# Binder design review: a DUF2442 domain-containing protein

The target was a DUF2442 domain-containing protein, possibly a single domain of it. Its site combined a helix face, a long leucine-rich loop and a short strand flanked by charged side chains. All structures and effects on binding described here came from computation, not experiment.

Target sequence: MTSKKIIERLQKQNWFVKCETEHEVALVLNACVDAKISWSHGASASCLPDLLLLKKPLFIEQNTEHGCGLRWDDLEPFRIGKNCEDITDWFFEELRNE

Starting minibinder: MSTLEQLLEFAKKDPEFKEKLKRLARAFGTKNYFKVREEYIKLVNKMAKEDPEFRKLKKQRLKEAKAGKDSKEFHEEYEEFMKEVLGQ

Predicted starting complex, target first:
């Protein structure tokens, strides 16, 4: 169960997390399920449409400039959006303290 | 033939892959999906290492996913694929 502190930050939007491993991707998307944050077309975060392995590092983001839903990319978000906070270190540190 | 149809063809020839794919499809849309996916990924990595045709499919699917990732159609095709896996 994802902490209230993490859920509240994710729900404020405009963040990204850099995931180095499949485990880290899982941690982020499970937290998004708990926070009721979905992909852009409404599917649960647990409906990740990837059968064959996306390249790492993988960036998971929610950016209000691109709609309300989750997005992923293997390119650094610095070139895409200026409003997103890098919460990578904070997210994983908070998850470890749970 | 689409990359999703090619995956189904691999599943017809490989009982282990078929079973892992069915488990993945059952877990799709649930929090258990990611735990099941970790096991599926181990098999996918092994198959890509051992089978040049599967490796080619993996590269092509990755290209398609990156190109279509933000579209409703891409997500709907994936959801239909998972239903098709379960209907086998």
């Amino acid at each position: 169960m994802t902490s209230k502190k993490i859920i509240e930050r994710l729900q404020k939007q405009n963040w990204f997390v850099k995931c180095e491993t499949e485990h880290e991707v899982a941690l982020v998307l499970n937290a998004c399920v708990d926070a009721k944050i979905s992909w852009s077309h409404g599917a649960s975060a647990s409906c990740l449409p990837d059968l064959l392995l996306l390249k790492k590092p993988l960036f998971i983001e929610q950016n209000t400039e691109h709609g309300c839903g989750l997005r992923w990319d293997d390119l650094e978000p610095f070139r895409i959006g200026k409003n997103c906070e890098d919460i990578t270190d904070w997210f994983f540190e908070e998850l470890r303290n749970e | 033939m689409s990359t999703l149809e090619q995956l189904l063809e691999f599943a017809k020839k490989d009982p282990e892959f078929k079973e892992k794919l069915k488990r993945l499809a059952r877990a799709f849309g649930t929090k258990n999906y990611f735990k099941v996916r970790e096991e599926y990924i181990k098999l996918v990595n092994k198959m890509a290492k051992e089978d040049p045709e599967f490796r080619k499919l993996k590269k092509q699917r990755l290209k398609e996913a990156k190109a279509g990732k933000d579209s409703k159609e891409f997500h709907e095709e994936y959801e239909e694929f998972m239903k098709e896996v379960l209907g086998q």

Each variant was built on, and compared with, the best design so far, called the incumbent. Changes always refer to binder residues.

## 1. Leu62Gly/Tyr78Leu

Predicted engagement of the target by Leu62Gly/Tyr78Leu stayed about the same, and the starting design remained the incumbent. In helix 4, glycine gave up Leu62's contact with target Leu54. In helix 5, Leu78 still covered target Pro49 and Leu51 but lacked tyrosine's hydrogen bond to the target Asp50 backbone, suggesting that bond was dispensable.

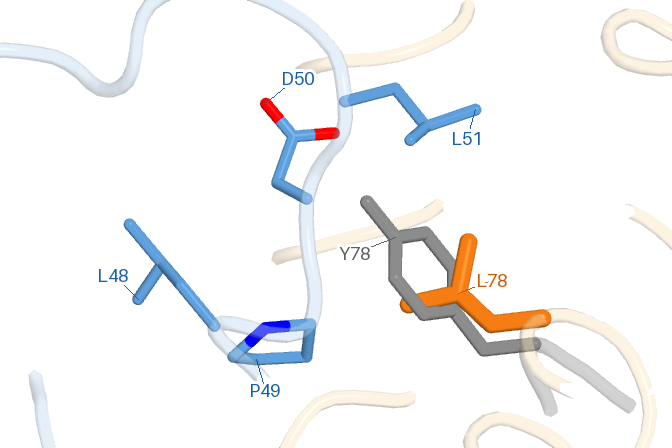
Tyr78Leu beside target Pro49, Asp50 and Leu51, with the old side chain gray, the new one orange and target residues blue. Throughout, dashed lines are the polar contacts of just the one model drawn; a bond that most other predictions lack is treated as absent in the text.

## 2. Phe34Gln/Arg61Tyr

Judged against the incumbent, Phe34Gln/Arg61Tyr had a looser modelled hold and was dropped. Phe34, in helix 3, had lain against target Ala26, Leu29, Asn30, Ser46 and Leu48; glutamine retained only Ala26 and Leu29. In helix 4, Tyr61 kept arginine's contact with target Leu52, added Leu51 and hydrogen-bonded to the Pro49 backbone. Losing the phenyl ring probably outweighed those gains.

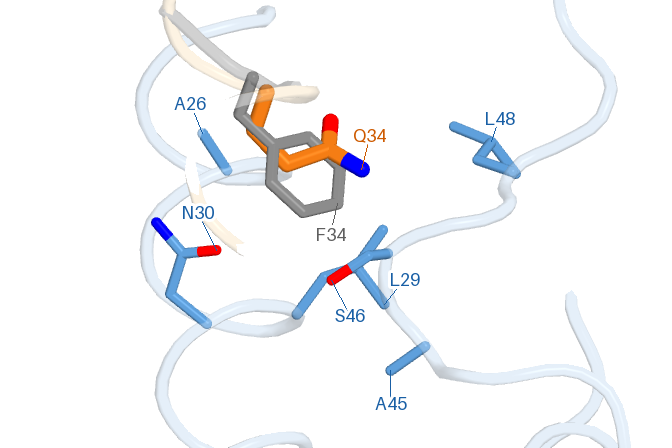
Phe34Gln among target Ala26, Leu29, Asn30, Ser46 and Leu48.

## 3. Tyr40Met/Tyr78Asp

Tyr40Met/Tyr78Asp was computed to bind roughly on par with the incumbent, which stayed. Tyr40, in helix 3, had contacted target Leu51 and hydrogen-bonded to its backbone, whereas methionine only grazed target Asp50. Asp78 touched target Pro49 alone. The contacts did not explain why these losses were tolerated.

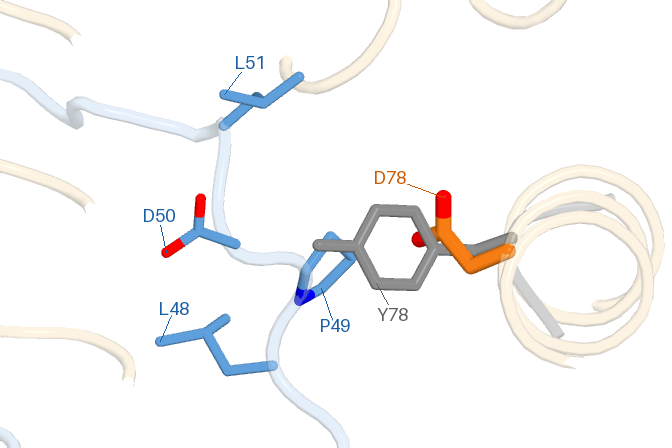
Tyr78Asp near target Pro49, Asp50 and Leu51.

## 4. Phe34Pro/Glu38Asp

Phe34Pro/Glu38Asp had lower predicted affinity and was set aside. Proline kept only target Ala26 and Ser46 from phenylalanine's footprint, and may also have strained helix 3. A turn further along, Asp38 met target Glu22, a like charge, where glutamate had brushed target His23.

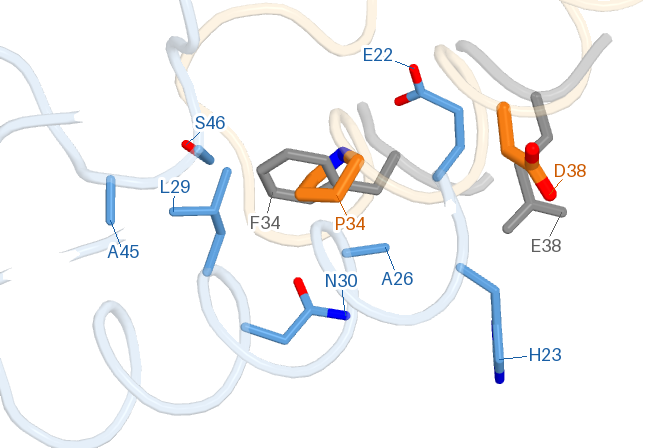
Phe34Pro/Glu38Asp with target Glu22, His23, Ala26, Leu29 and Ser46.

## 5. Asp70His/Tyr78Val

Asp70His/Tyr78Val was predicted to be strongly affinity-enhancing and became the incumbent. In the loop before helix 5, Asp70 had formed a salt bridge with target Arg71. Histidine instead hydrogen-bonded to Arg71 and to the target Trp72 backbone, which binder Lys69 now also bonded through its own backbone. Val78 kept target Pro49 and Leu51, much as leucine had. Closer pairing with the strand plausibly helped, although neither change was tested alone.

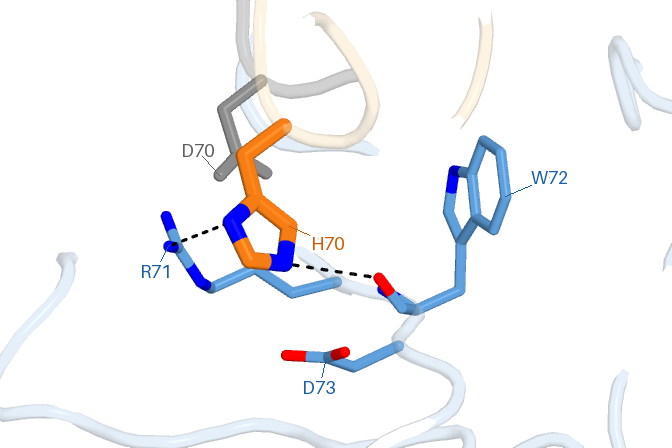
Asp70His beside target Arg71, Trp72 and Asp73.

## 6. Lys31Thr/Phe34Pro

Predicted engagement by Lys31Thr/Phe34Pro waned sharply, and it was discarded. The changes removed Phe34's ring along with loop residue Lys31, which had touched target Val33 and formed a salt bridge with target Asp34. The variant could not be placed reliably on the target, so its new contacts were unknown.

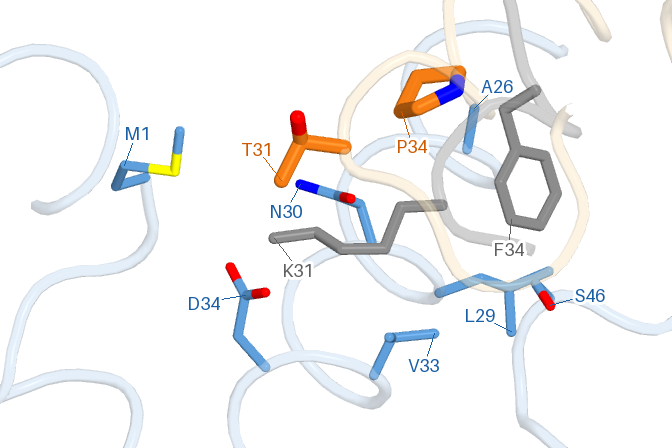
Lys31Thr/Phe34Pro with target Ala26, Leu29, Val33 and Asp34.

## 7. Phe34Trp/Arg37Ile

The modelled hold of Phe34Trp/Arg37Ile was far looser, leaving the incumbent in place. Tryptophan, despite its size, reached only target Ala26 and Asn30. Arg37, in helix 3, had bridged target Glu22 and Asp50 and bonded to the Asp50 backbone; isoleucine settled against target Pro49 and Leu52 instead. Poor ring fit and lost charge pairing were both plausible causes.

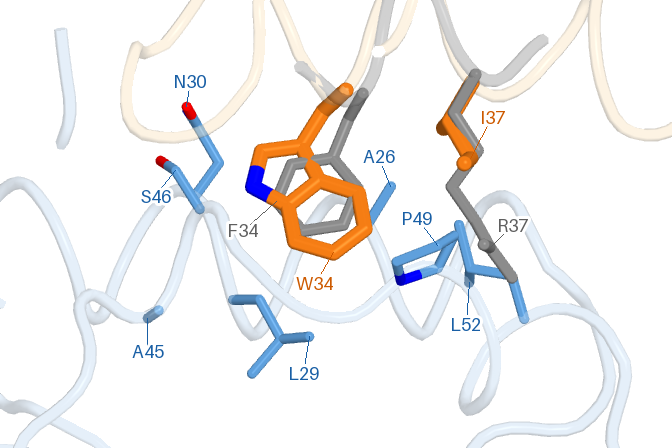
Phe34Trp/Arg37Ile among target Ala26, Asn30, Pro49 and Leu52.

## 8. Phe28His/Phe34Leu

Phe28His/Phe34Leu came out as a much weaker predicted binder and was not kept. Loop residue 28 still touched target Cys47, though with a more polar ring, and Leu34 retained phenylalanine's partners except target Leu48. Binder Lys58 also lost a hydrogen bond to the target Leu52 backbone. These modest shifts only partly explained the drop.

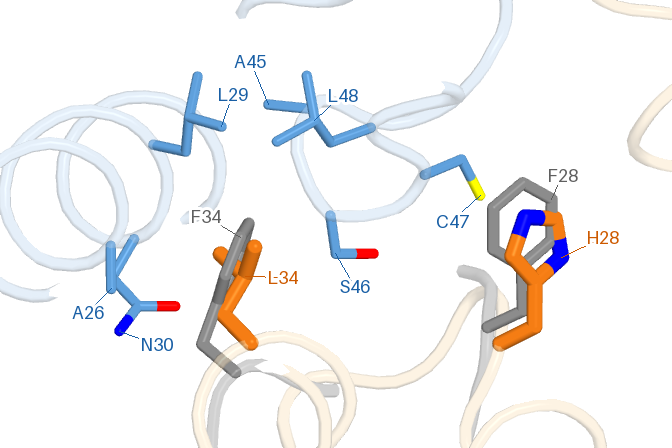
Phe28His/Phe34Leu near target Ala26, Leu29, Cys47 and Leu48.

## 9. Leu57Phe/His70Gln

Computed affinity for Leu57Phe/His70Gln was about the same, so the incumbent stood. In helix 4, phenylalanine took over leucine's contact with target Leu52. Gln70 lost histidine's hydrogen bond to target Arg71 but still lay against it and bonded to the target Trp72 backbone. That suggested a neutral hydrogen-bonding side chain could serve here without a ring.

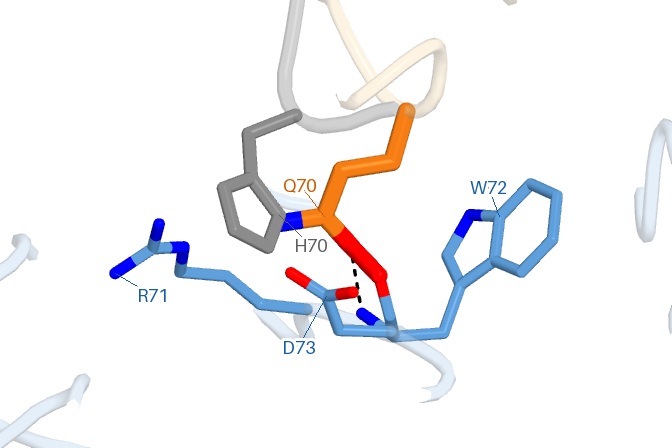
His70Gln beside target Arg71, Trp72 and Asp73.

## 10. Lys58Glu/Lys72Arg

Lys58Glu/Lys72Arg was predicted to be strongly affinity-lowering and was dropped. In helix 4, Glu58 still touched target Leu52 but lost lysine's hydrogen bond to its backbone; a carboxylate cannot donate to a carbonyl. Arg72, in helix 5, preserved the contact with target His41, making the charge reversal the likelier cause.

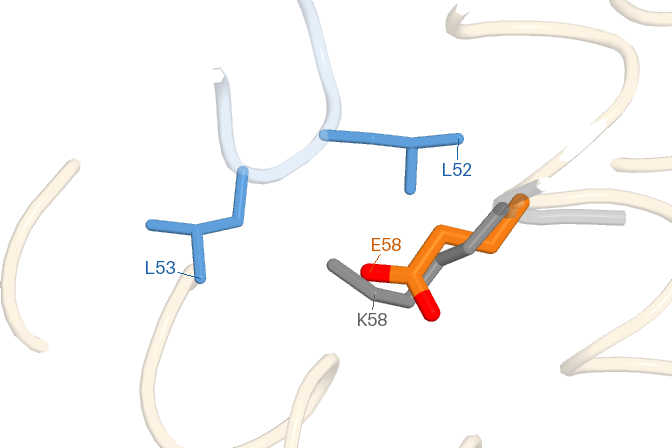
Lys58Glu next to target Leu52 and Leu53.

## 11. Lys31Ser/Phe34Thr

Modelled engagement by Lys31Ser/Phe34Thr fell steeply, and the incumbent remained. Serine lost lysine's links to target Val33 and Asp34, merely skimming Asn30. Thr34 kept target Ala26 and Leu29 and hydrogen-bonded to Asn30, but no longer reached Ser46 or Leu48. The new bond apparently could not offset the lost surface and salt bridge.

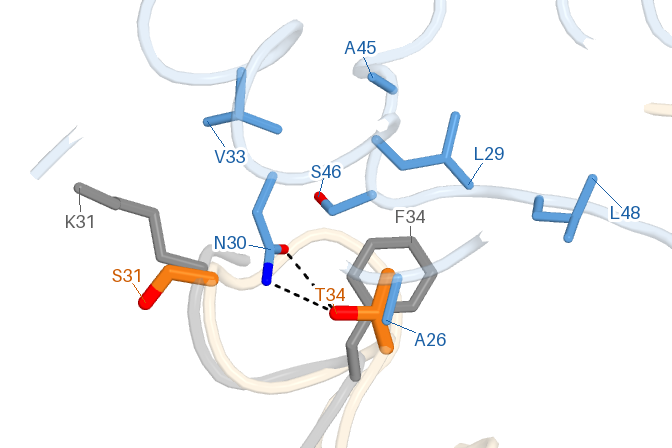
Lys31Ser/Phe34Thr among target Ala26, Leu29, Asn30 and Val33.

## 12. Lys69Ala/Met82Gly

Against the incumbent, Lys69Ala/Met82Gly had a far looser predicted hold and was discarded. Loop residue Lys69 had paired with target Asp73 and Asp74 and bonded to Trp72 through its backbone; alanine simply rested against Trp72. Met82 had made only glancing contact with target Leu51, which glycine lost. The missing salt bridges probably mattered, though glycine may also have weakened helix 5.

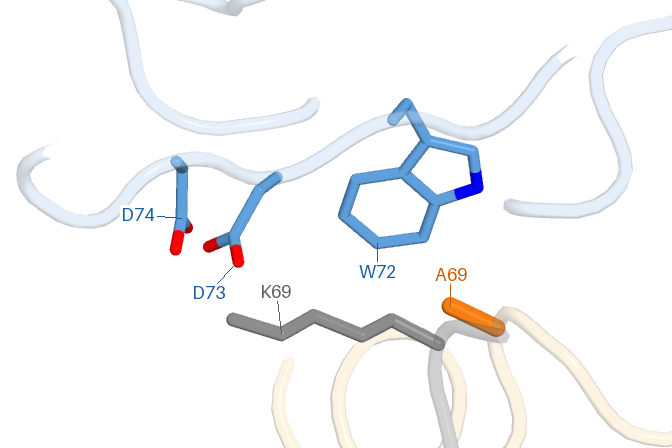
Lys69Ala beside target Trp72, Asp73 and Asp74.

## 13. Phe28Tyr/Arg37Ser

Phe28Tyr/Arg37Ser was expected to bind far less tightly and was set aside. Tyr28 kept the contact with target Cys47, but Ser37 lost arginine's salt bridges to target Glu22 and Asp50 and only grazed Leu52. The binder also shifted on the target, consistent with Arg37 acting as an anchor.

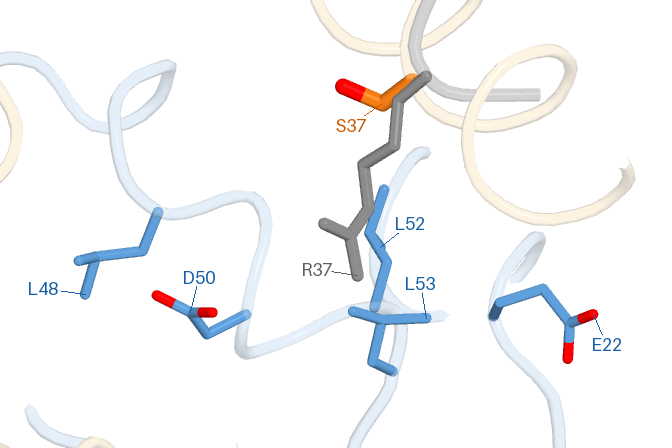
Arg37Ser with target Glu22, Asp50 and Leu52.

## 14. Ile41Leu/Val78Arg

Predicted affinity was much lower for Ile41Leu/Val78Arg, which was not carried forward. In helix 3, Leu41 kept target Glu22 and Leu53 and added Leu52. Arg78 retained valine's partners and hydrogen-bonded to the target Pro49 backbone. However, binder Arg37 lost its salt bridge to target Asp50, and binder Tyr40 its packing with target Leu51. The long cation may have disturbed these neighbours.

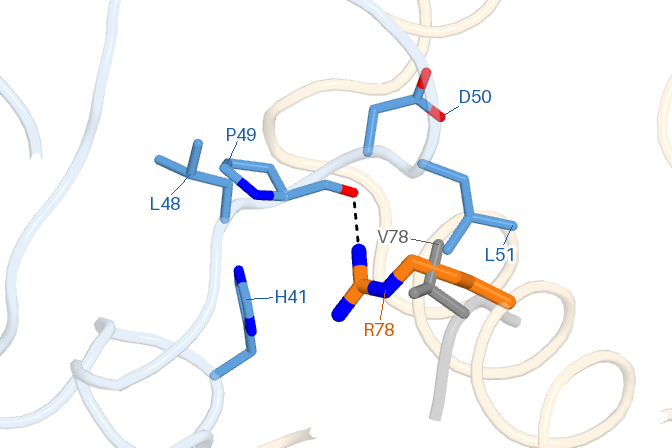
Val78Arg near target Pro49, Asp50 and Leu51.

## 15. Phe28Val/Arg61Ile

Phe28Val/Arg61Ile was computed to be strongly affinity-lowering, and the incumbent stayed. Val28 still touched target Cys47, and Ile61 target Leu52. Elsewhere, binder Phe34 lost target Leu48 and binder Phe54 lost target Leu52. The shorter, branched side chains may have supported the surrounding packing less well, but the direct contacts offered no explanation.

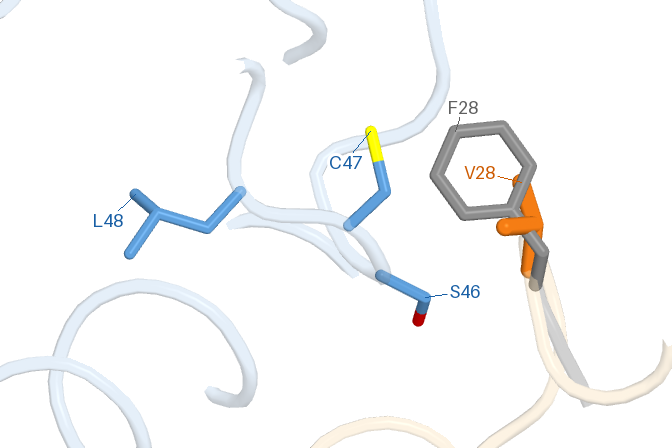
Phe28Val beside target Ser46, Cys47 and Leu48.

## 16. Asn45Arg/Lys66Glu

Predicted engagement by Asn45Arg/Lys66Glu intensified, and it became the incumbent. In helix 3, arginine lay against target Leu53, which asparagine had hardly reached. In helix 4, Glu66 replaced a salt bridge to target Asp74 with a nearby like charge. Binder Val44 and Ala65 gained contacts with target Leu52 and Trp72, respectively. The added packing may have outweighed the repulsion, though neither change was isolated.

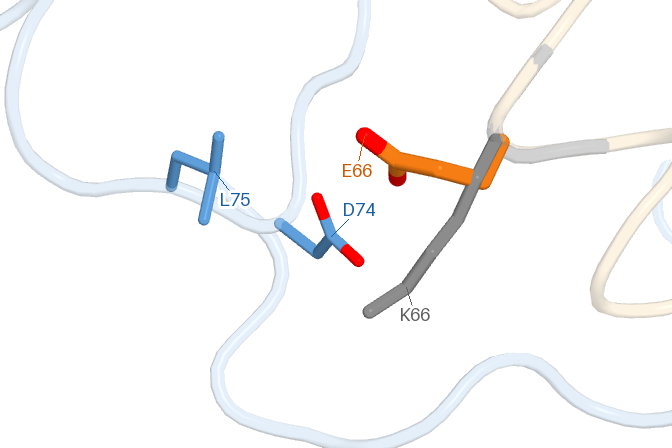
Lys66Glu next to target Asp74 and Leu75.

## The final design

The best design carried Asn45Arg/Lys66Glu/Asp70His/Tyr78Val. Its interface was confidently modelled, and its predicted binding far exceeded that of the start.

Final sequence: MSTLEQLLEFAKKDPEFKEKLKRLARAFGTKNYFKVREEYIKLVRKMAKEDPEFRKLKKQRLKEAEAGKHSKEFHEEVEEFMKEVLGQ

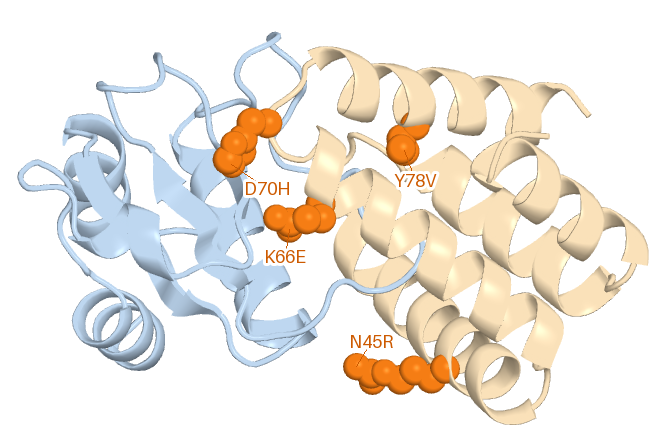
The final complex, with the target pale blue, the binder pale orange and side chains differing from the start as orange spheres.

## What the target wants

Because changes came in pairs, these preferences are inferences. The predictions favored phenylalanine at binder position 34, spanning the target's helix and loop; every variant replacing it fared worse, whether with a smaller, larger or polar residue. They also favored keeping Phe28 against target Cys47.

Positive side chains were preferred at specific binder positions: Arg37 between target Glu22 and Asp50, Lys69 at target Asp73 and Asp74, Lys58 at the target Leu52 backbone and, less certainly, Lys31 at target Asp34. The salt bridge from binder position 66 appeared expendable.

At the target strand, the predictions favored histidine or glutamine at binder position 70, bonding to the Trp72 backbone. Along the leucine-rich loop, they favored nonpolar cover, including the long stem of binder Arg45 and a compact valine at the fairly tolerant position 78. They argued against arginine at 78, an acid at 58, proline at 34, and shortening the side chains at 37 or 69.